A nanobody against a bacterial NIPSNAP family protein

The starting design was a nanobody that sat across the helices and strands of its target, a bacterial NIPSNAP family protein, using all three CDR loops and part of its framework. Structures and outcomes here were computed, so every statement about binding rests on a prediction for the interface and none on a measurement.

The target sequence: MIYEQRTYRVGAGKAPEFLKLYEAEGLEIITKYATLIGCWTTESGPLNSVVFLWAYDDFGHRSAQRAKLAADDAWQAFVPKLLPYLVHQESVFLTPAAFSPHA

The starting nanobody: QVQLVESGGGLVQAGGSLRLSCAASGFTGDDYITHWYRQAPGKEREWVAAIFSPKDTTHYADSVKGRFTISRDNAKNTVYLQMNSLKPEDTAVYYCNVEVYGLSFLDENYWGQGTQVTVSA

Backbone model:
Amino acid sequence: MIYEQRTYRVGAGKAPEFLKLYEAEGLEIITKYATLIGCWTTESGPLNSVVFLWAYDDFGHRSAQRAKLAADDAWQAFVPKLLPYLVHQESVFLTPAAFSPHA
Amino acid sequence: QVQLVESGGGLVQAGGSLRLSCAASGFTGDDYITHWYRQAPGKEREWVAAIFSPKDTTHYADSVKGRFTISRDNAKNTVYLQMNSLKPEDTAVYYCNVEVYGLSFLDENYWGQGTQVTVSA
């Protein structure tokens, strides 16, 4: 298993709207192609941030699944609605430690 | 402005070797993944290997582990795929793909035009 942490910094005060939109229109689409481990908002540090943790079997699986997501018509229609909220985003790849519950 | 040019494909006998190159230009960041994919006639495109910039961590599909090696020459902005112990099943068009991560909102994948590898018995 490999893990991708995606952090979105959104406009000030916009995290609830971002999450509501994502849940209503995006979540069912993307979870066809990726496993959601969790989604959080930051309570300290960088303000107005939303953190997603995604899991894939390996990098080949991730590459194939992201290509399918990018080609999904509903996803292509959804993403432009999300873009106005985004100030910055980051992606970090993680390899689990042997003791991790998600290994 | 990202451009990828593959080279090094050709005809080789089973058991032989080839080295593919993917020359990249137009990058402005340090954090990206270079993939090799392959597609045989009538089959779906299949992931082969990946290398992460800048740490050069490598990953391979099970079908090529121990036979193929992916590497990067940072000075030339070129990624290589050394293919050893080639089998007829490795016959395909090989595609270079670059995925830029960290700042992507959408699928920021760049594809080369592909290079043909043919392995004869």
């Amino acid at each position: 298993m490999i893990y991708e942490q995606r952090t979105y910094r959104v406009g000030a005060g916009k995290a609830p709207e971002f999450l509501k939109l994502y849940e209503a229109e995006g979540l069912e689409i993307i979870t066809k192609y990726a496993t959601l481990i969790g989604c959080w908002t930051t309570e300290s540090g960088p303000l107005n941030s939303v953190v997603f943790l995604w899991a894939y079997d390996d990098f080949g699986h991730r590459s194939a699944q992201r290509a399918k997501l990018a080609a999904d018509d509903a996803w292509q229609a959804f993403v432009p609605k999300l873009l106005p909220y985004l100030v910055h985003q980051e992606s970090v790849f993680l390899t689990p430690a042997a003791f991790s519950p998600h290994a | 402005q990202v451009q990828l040019v593959e080279s090094g494909g050709g005809l080789v006998q089973a058991g032989g070797s080839l080295r593919l190159s993917c020359a990249a230009s137009g990058f402005t960041g340090d954090d990206y993944i270079t993939h090799w994919y392959r597609q045989a006639p009538g089959k779906e495109r299949e992931w082969v290997a990946a290398i992460f910039s800048p740490k050069d961590t490598t990953h391979y599909a099970d079908s090529v582990k121990g036979r193929f090696t992916i590497s990067r020459d940072n000075a030339k902005n070129t990624v290589y795929l050394q293919m050893n112990s080639l089998k007829p099943e490795d016959t395909a068009v090989y595609y270079c793909n670059v995925e830029v991560y960290g700042l992507s909102f959408l699928d920021e994948n760049y594809w080369g035009q592909g290079t043909q590898v043919t392995v004869s018995a």

Residues are numbered sequentially along each chain, with no antibody scheme. The binder's Trp47, Phe52 and His59 gathered around the target's helical Phe59, while its Ile33, Phe52 and Tyr101 lay against the target's strand residue Phe93. The binder's His35 and Tyr37 hydrogen-bonded to the target's Ser63. From CDR3, Glu99 formed a salt bridge with the target's Arg62, Ser104 made a backbone hydrogen bond to its Gln89, and Phe105 rested on its Leu83 and Leu86. Each mutant was built on the working design, the best so far, and compared with it. Edits always refer to the binder.

The first mutant put threonine in place of Gly102, in CDR3, and predicted affinity was essentially unchanged. Both residues only grazed the target's Gln89, so the added side chain apparently found little to do. Glycine stayed.

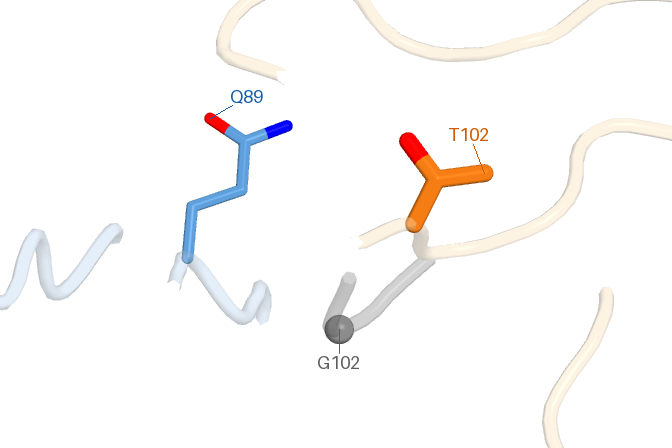
Threonine in place of Gly102 near Gln89, with the old side chain in gray, the new in orange and target residues in blue. Each close-up shows one of several predicted models, with close polar atoms joined by dashes; the text counts only contacts that most of the models share.

Asparagine in place of Tyr101, with alanine in place of Ser104, also left predicted binding about level. Position 101 traded ring packing on the target's Phe93 for a hydrogen bond to the backbone of its Ser91. Position 104 lost its bond to the target's Gln89 and merely brushed Arg6. Gains and losses may have cancelled, and neither edit was kept.

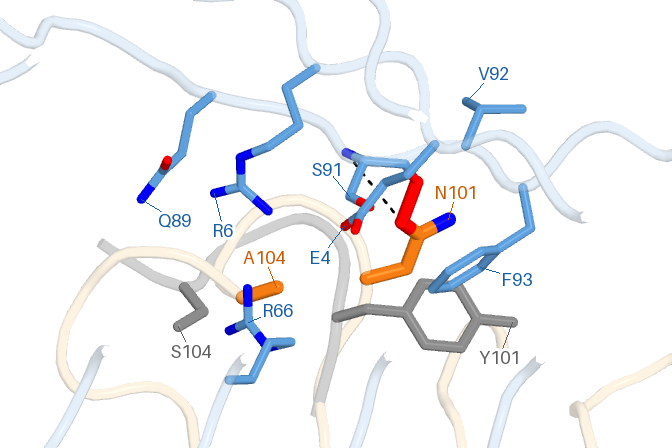
Asparagine in place of Tyr101 and alanine in place of Ser104, among target residues including Arg6, Gln89, Ser91 and Phe93.

Leucine in place of Phe105 and arginine in place of Asp107 gave a poorer predicted binder. The mutant could not be placed reliably, leaving only the old contacts to reason from. Phe105 had covered the target's Leu83 and Leu86, and Asp107 had lain near its Arg66. A smaller hydrophobe and a repelling charge were both plausible costs.

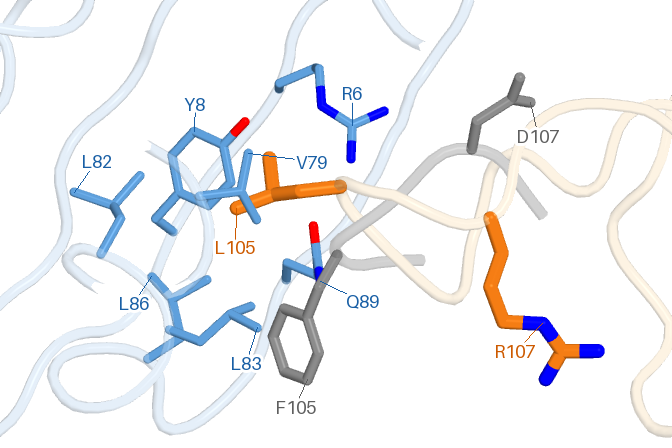
Leucine in place of Phe105 and arginine in place of Asp107, with the target's Arg6, Leu83, Leu86 and Gln89.

With tryptophan in place of Glu99 and aspartate in place of Phe105, the nanobody was predicted to bind worse. Its pose was uncertain, but the edits removed the acid paired with the target's Arg62 and put a charge where a ring had met the target's leucines. Either could have hurt.

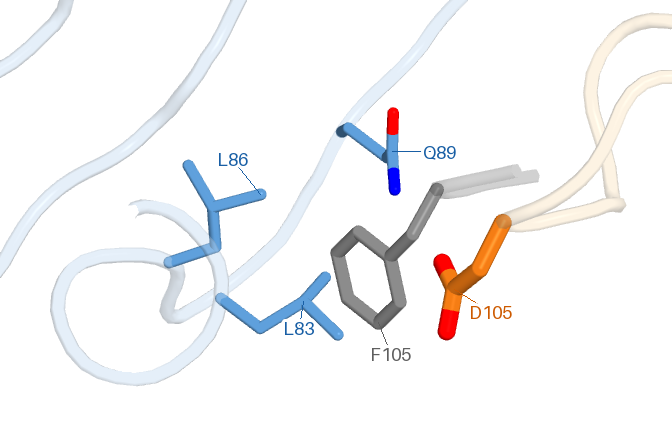
Aspartate in place of Phe105, beside the target's Leu83, Leu86 and Gln89.

Next came serine in place of Leu103 and tryptophan in place of Leu106, and predicted affinity was higher. Position 103 remained at the margin, by the target's Gln89. Leu106 had made no consistent contact, whereas the tryptophan lay against the target's Ala70, Trp75 and Val79. A large ring reaching that hydrophobic surface was the likelier explanation, although the edits were not separated. Both entered the working design.

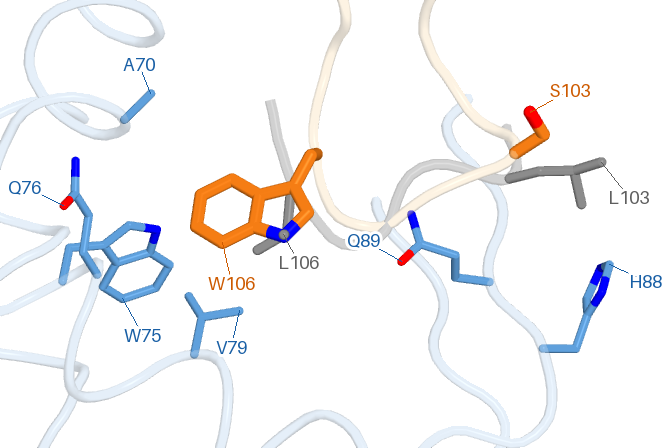
Serine in place of Leu103 and tryptophan in place of Leu106, with the target's Ala70, Trp75, Val79, His88 and Gln89.

Tyrosine in place of both Ile33, in CDR1, and Trp106 was predicted to diminish binding sharply. No dependable pose emerged. Tyrosine may have crowded the target's Phe93 where isoleucine had fitted, or covered the Trp75 and Val79 patch less well than tryptophan.

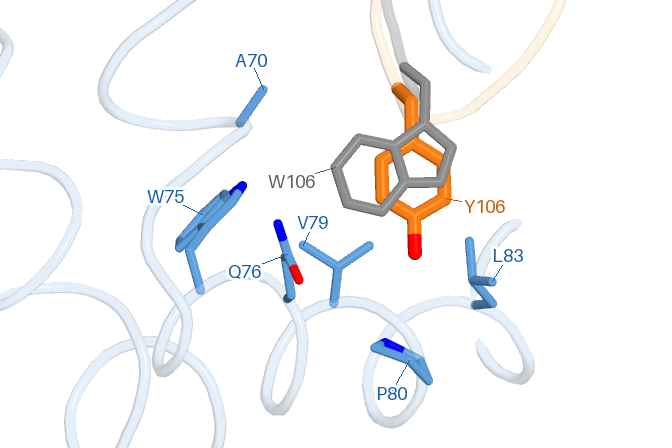
Tyrosine in place of Trp106, near the target's Ala70, Trp75 and Val79.

A mutant with valine in place of His59, in CDR2, and arginine in place of Asp107 was predicted to bind worse. In the working design, the histidine leaned on the target's Phe59, and Asp107 now formed salt bridges with the target's Arg6, Arg62 and Arg66. The new arrangement was unresolved, but another arginine in that cluster would probably be repelled.

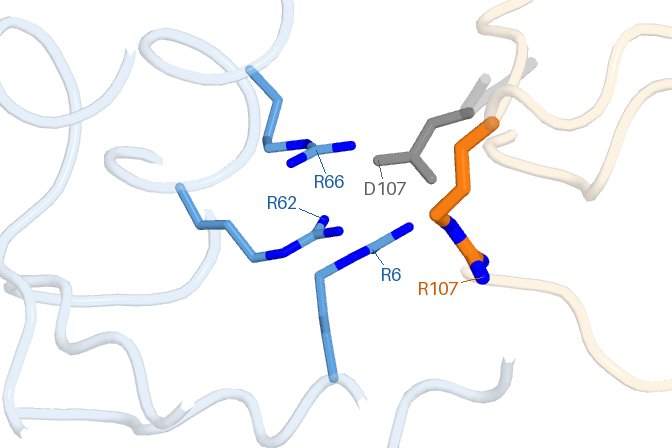
Arginine in place of Asp107, overlaid on the earlier pose with the target's Arg6, Arg62 and Arg66.

Leucine in place of Tyr101 made no real difference to predicted affinity. It kept the packing on the target's Phe93 but not on Ser91. Elsewhere, the binder's Trp106 left the target's Trp75, and its Asp107 lost the bridges to Arg6 and Arg62. The contacts did not explain why these losses cost so little. Tyrosine was retained.

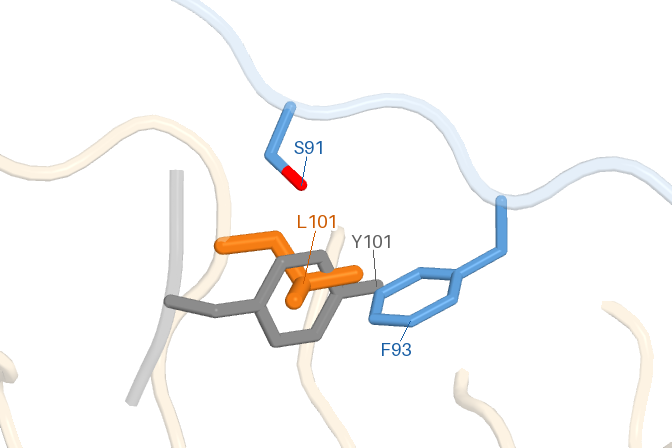
Leucine in place of Tyr101, beside the target's Ser91 and Phe93.

Arginine in place of His35, in CDR1, produced a much poorer predicted binder. The histidine by then only skimmed the target's Phe59, and the mutant had no trustworthy pose. A long, positive side chain may simply not have fitted against this helix, which carries Arg62.

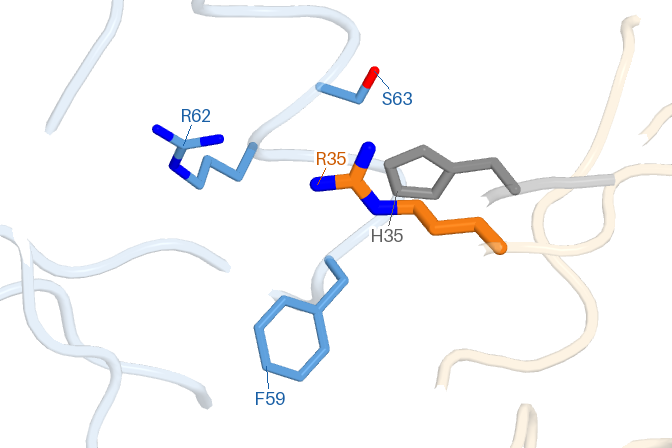
Arginine in place of His35, facing the target's Phe59, Arg62 and Ser63.

Predicted affinity was also far lower with arginine in place of Glu99 and leucine in place of Phe105. Glu99 had paired with the target's Arg62, and Phe105 had settled among its Tyr8, Trp75, Val79, Leu82, Leu83 and Leu86. With the new pose in doubt, charge reversal and reduced hydrophobic coverage both remained candidates.

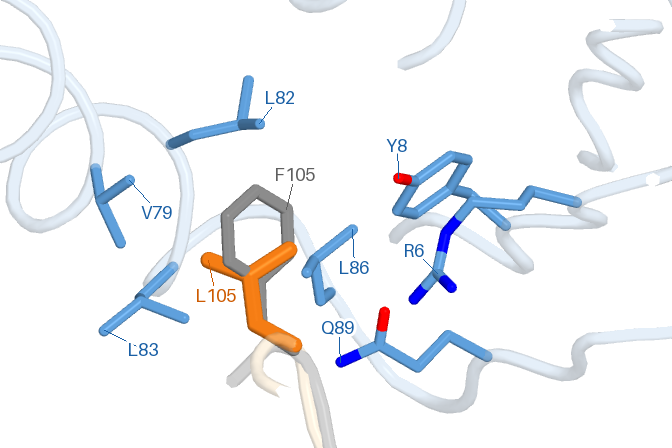
Leucine in place of Phe105, among target residues including Tyr8, Val79, Leu82, Leu83 and Leu86.

Leucine in place of Ile33, together with serine in place of His35, was predicted to diminish binding. The isoleucine had packed on the target's Phe93, while the histidine had contributed little direct contact. Altered shape at either position might have mattered, but the model was too uncertain to say.

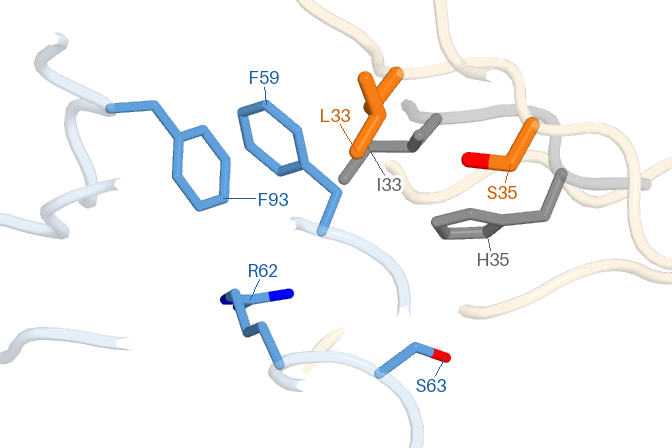
Leucine in place of Ile33 and serine in place of His35, with the target's Phe59, Arg62, Ser63 and Phe93.

Asparagine in place of His35, with proline in place of Ser104, was predicted to boost binding greatly. The asparagine hydrogen-bonded to the target's Ser63, while the proline gave up the bond to Gln89 and only brushed that strand. The pose shifted. The binder's Tyr37 bonded to the backbone of Ser63 and its Trp106 reached the target's Leu83, while its Phe105 withdrew from Leu83 and Leu86 and its Trp47 from Phe59. A compact polar group by the helix, a stiffer CDR3, or both could have been responsible. This became the working design.

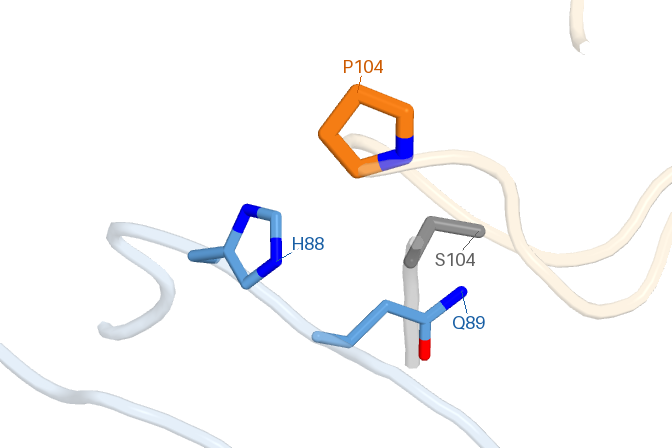
Proline in place of Ser104 near the target's His88 and Gln89, with the old binder laid onto the new pose.

Leucine in place of Gly102 lowered predicted affinity. Where glycine had grazed the target's Gln89, leucine packed on Ser91, and the binder's Tyr37 and Asn109 gained contacts with the target's Ala64 and Ala70, respectively. Those additions did not account for the decline. Since threonine had been tolerated earlier, the reshaped loop may have had limited room for bulk.

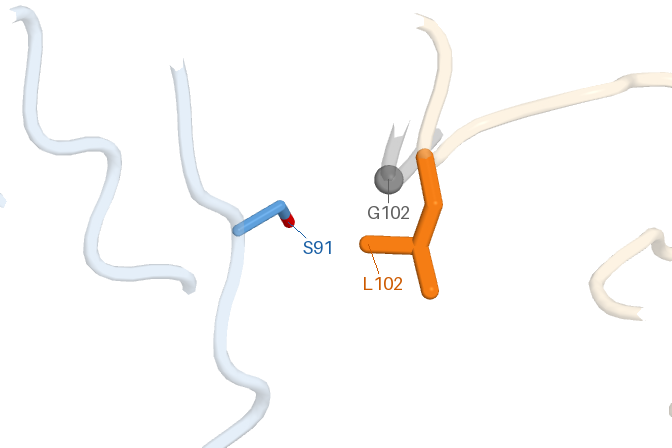
Leucine in place of Gly102, next to the target's Ser91.

Leucine in place of both Glu99 and Phe105 made a far poorer predicted binder, with no settled pose. Phe105 was by now at the fringe of the interface, whereas Glu99 bridged the target's Arg62 and Arg66. Losing the acid was therefore the stronger suspect.

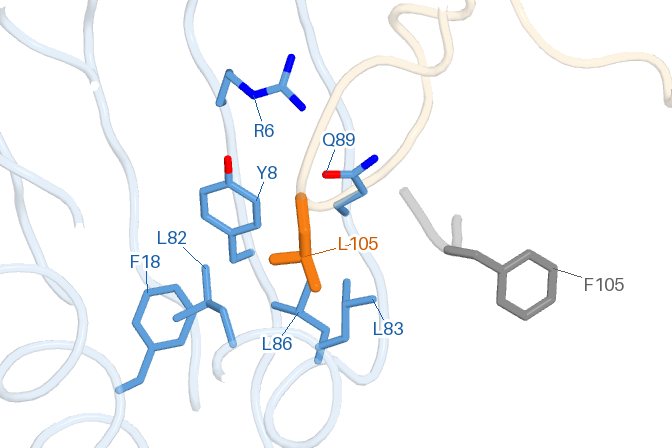
Leucine in place of Phe105, overlaid on the earlier pose near the target's Leu83, Leu86 and Gln89.

Threonine in place of Pro104 and glutamate in place of Asp107 gave a mutant predicted to bind worse. The threonine packed on the target's Gln89 and bonded to it backbone to backbone, and the binder's Tyr101 gained a similar bond with Ser91. Glutamate kept the bridge to the target's Arg66 but lost aspartate's links to Arg6 and Gln89. The longer acid, or the loss of proline's rigidity, may have outweighed the new bonds.

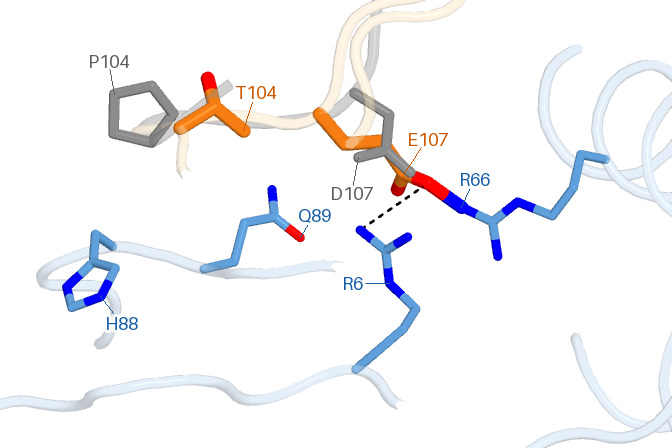
Threonine in place of Pro104 and glutamate in place of Asp107, with the target's Arg6, Arg66, His88 and Gln89.

With isoleucine in place of His59 and tyrosine in place of Glu99, predicted affinity was much lower. The model gave no firm placement. The edits removed a ring from the target's Phe59 and an acid from its Arg62 and Arg66, and either loss could have counted.

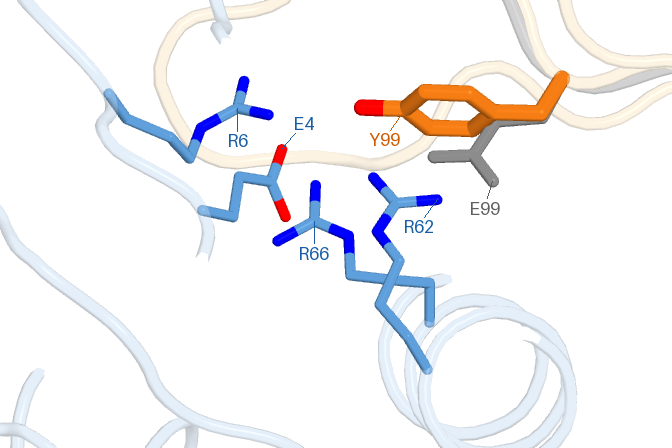
Tyrosine in place of Glu99, overlaid on the earlier pose with the target's Glu4, Arg6, Arg62 and Arg66.

Leucine in place of Tyr101, now on the design carrying Asn35 and Pro104, gave a far better predicted binder. Like tyrosine, it packed on the target's Phe93, and it added a backbone-to-backbone hydrogen bond with Ser91. The pose moved again: the binder's Ile33 and Trp47 gained packing on the target's Phe59, and Trp47 on Ser63, while its Asn35 and Tyr37 lost their bonds to Ser63. The smaller side chain perhaps let the reshaped loop settle against the strand. An edit that had been neutral on another background was this time kept.

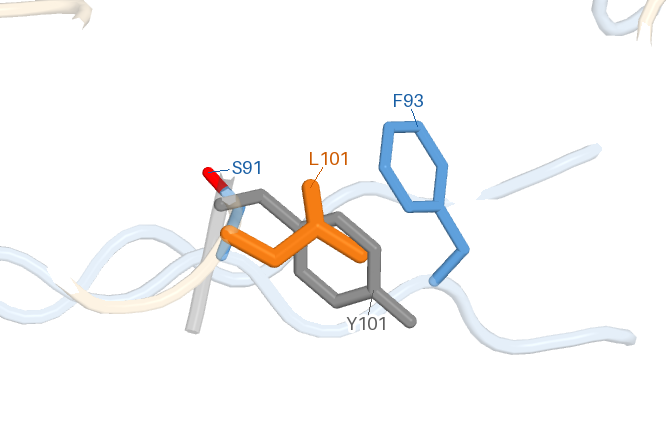
Leucine in place of Tyr101 by the target's Ser91 and Phe93, with the old binder laid onto the new pose.

That mutant was the best overall, with a confidently modelled interface and a predicted affinity far above the starting design's. It carried Asn35, Leu101, Ser103, Pro104 and Trp106.

Its sequence: QVQLVESGGGLVQAGGSLRLSCAASGFTGDDYITNWYRQAPGKEREWVAAIFSPKDTTHYADSVKGRFTISRDNAKNTVYLQMNSLKPEDTAVYYCNVEVLGSPFWDENYWGQGTQVTVSA

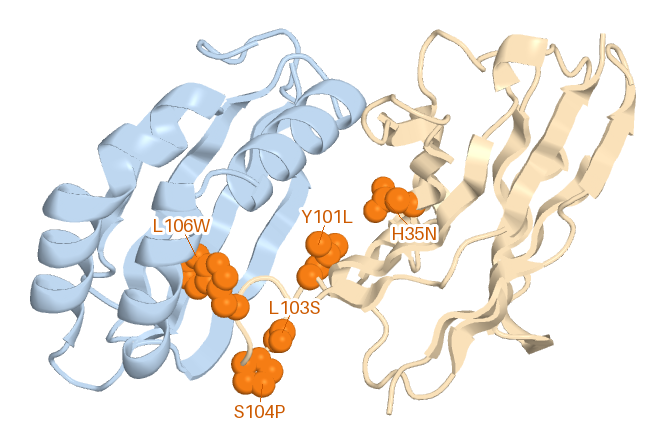
The whole final complex, with the target in pale blue, the binder in pale orange and side chains that differ from the start as orange spheres.

For this target, the predictions favored hydrophobic cover in two places. The target's Phe59 and Phe93 were enclosed by the binder's Ile33, Trp47, Ala50, Phe52, His59 and Leu101. The patch formed by the target's Tyr8, Val79, Leu82, Leu83 and Leu86 took a large aromatic, the binder's Trp106. The target's arginines called for acids, with Glu99 meeting Arg62 and Asp107 meeting Arg6 and Arg66. Along the strand, the binder's Leu101 and Ser103 paired through their backbones with the target's Ser91 and Gln89, in a loop that held Gly102 and Pro104.

The predictions argued against arginine at binder position 35 and leucine at 102. Every mutant replacing Ile33, His59, Glu99, Phe105 or Asp107 was also predicted to bind worse, though always with a second edit present. The favored design kept its acids facing the arginines and its hydrophobic side chains on the nonpolar patches, and extra contacts alone did not guarantee a higher predicted affinity.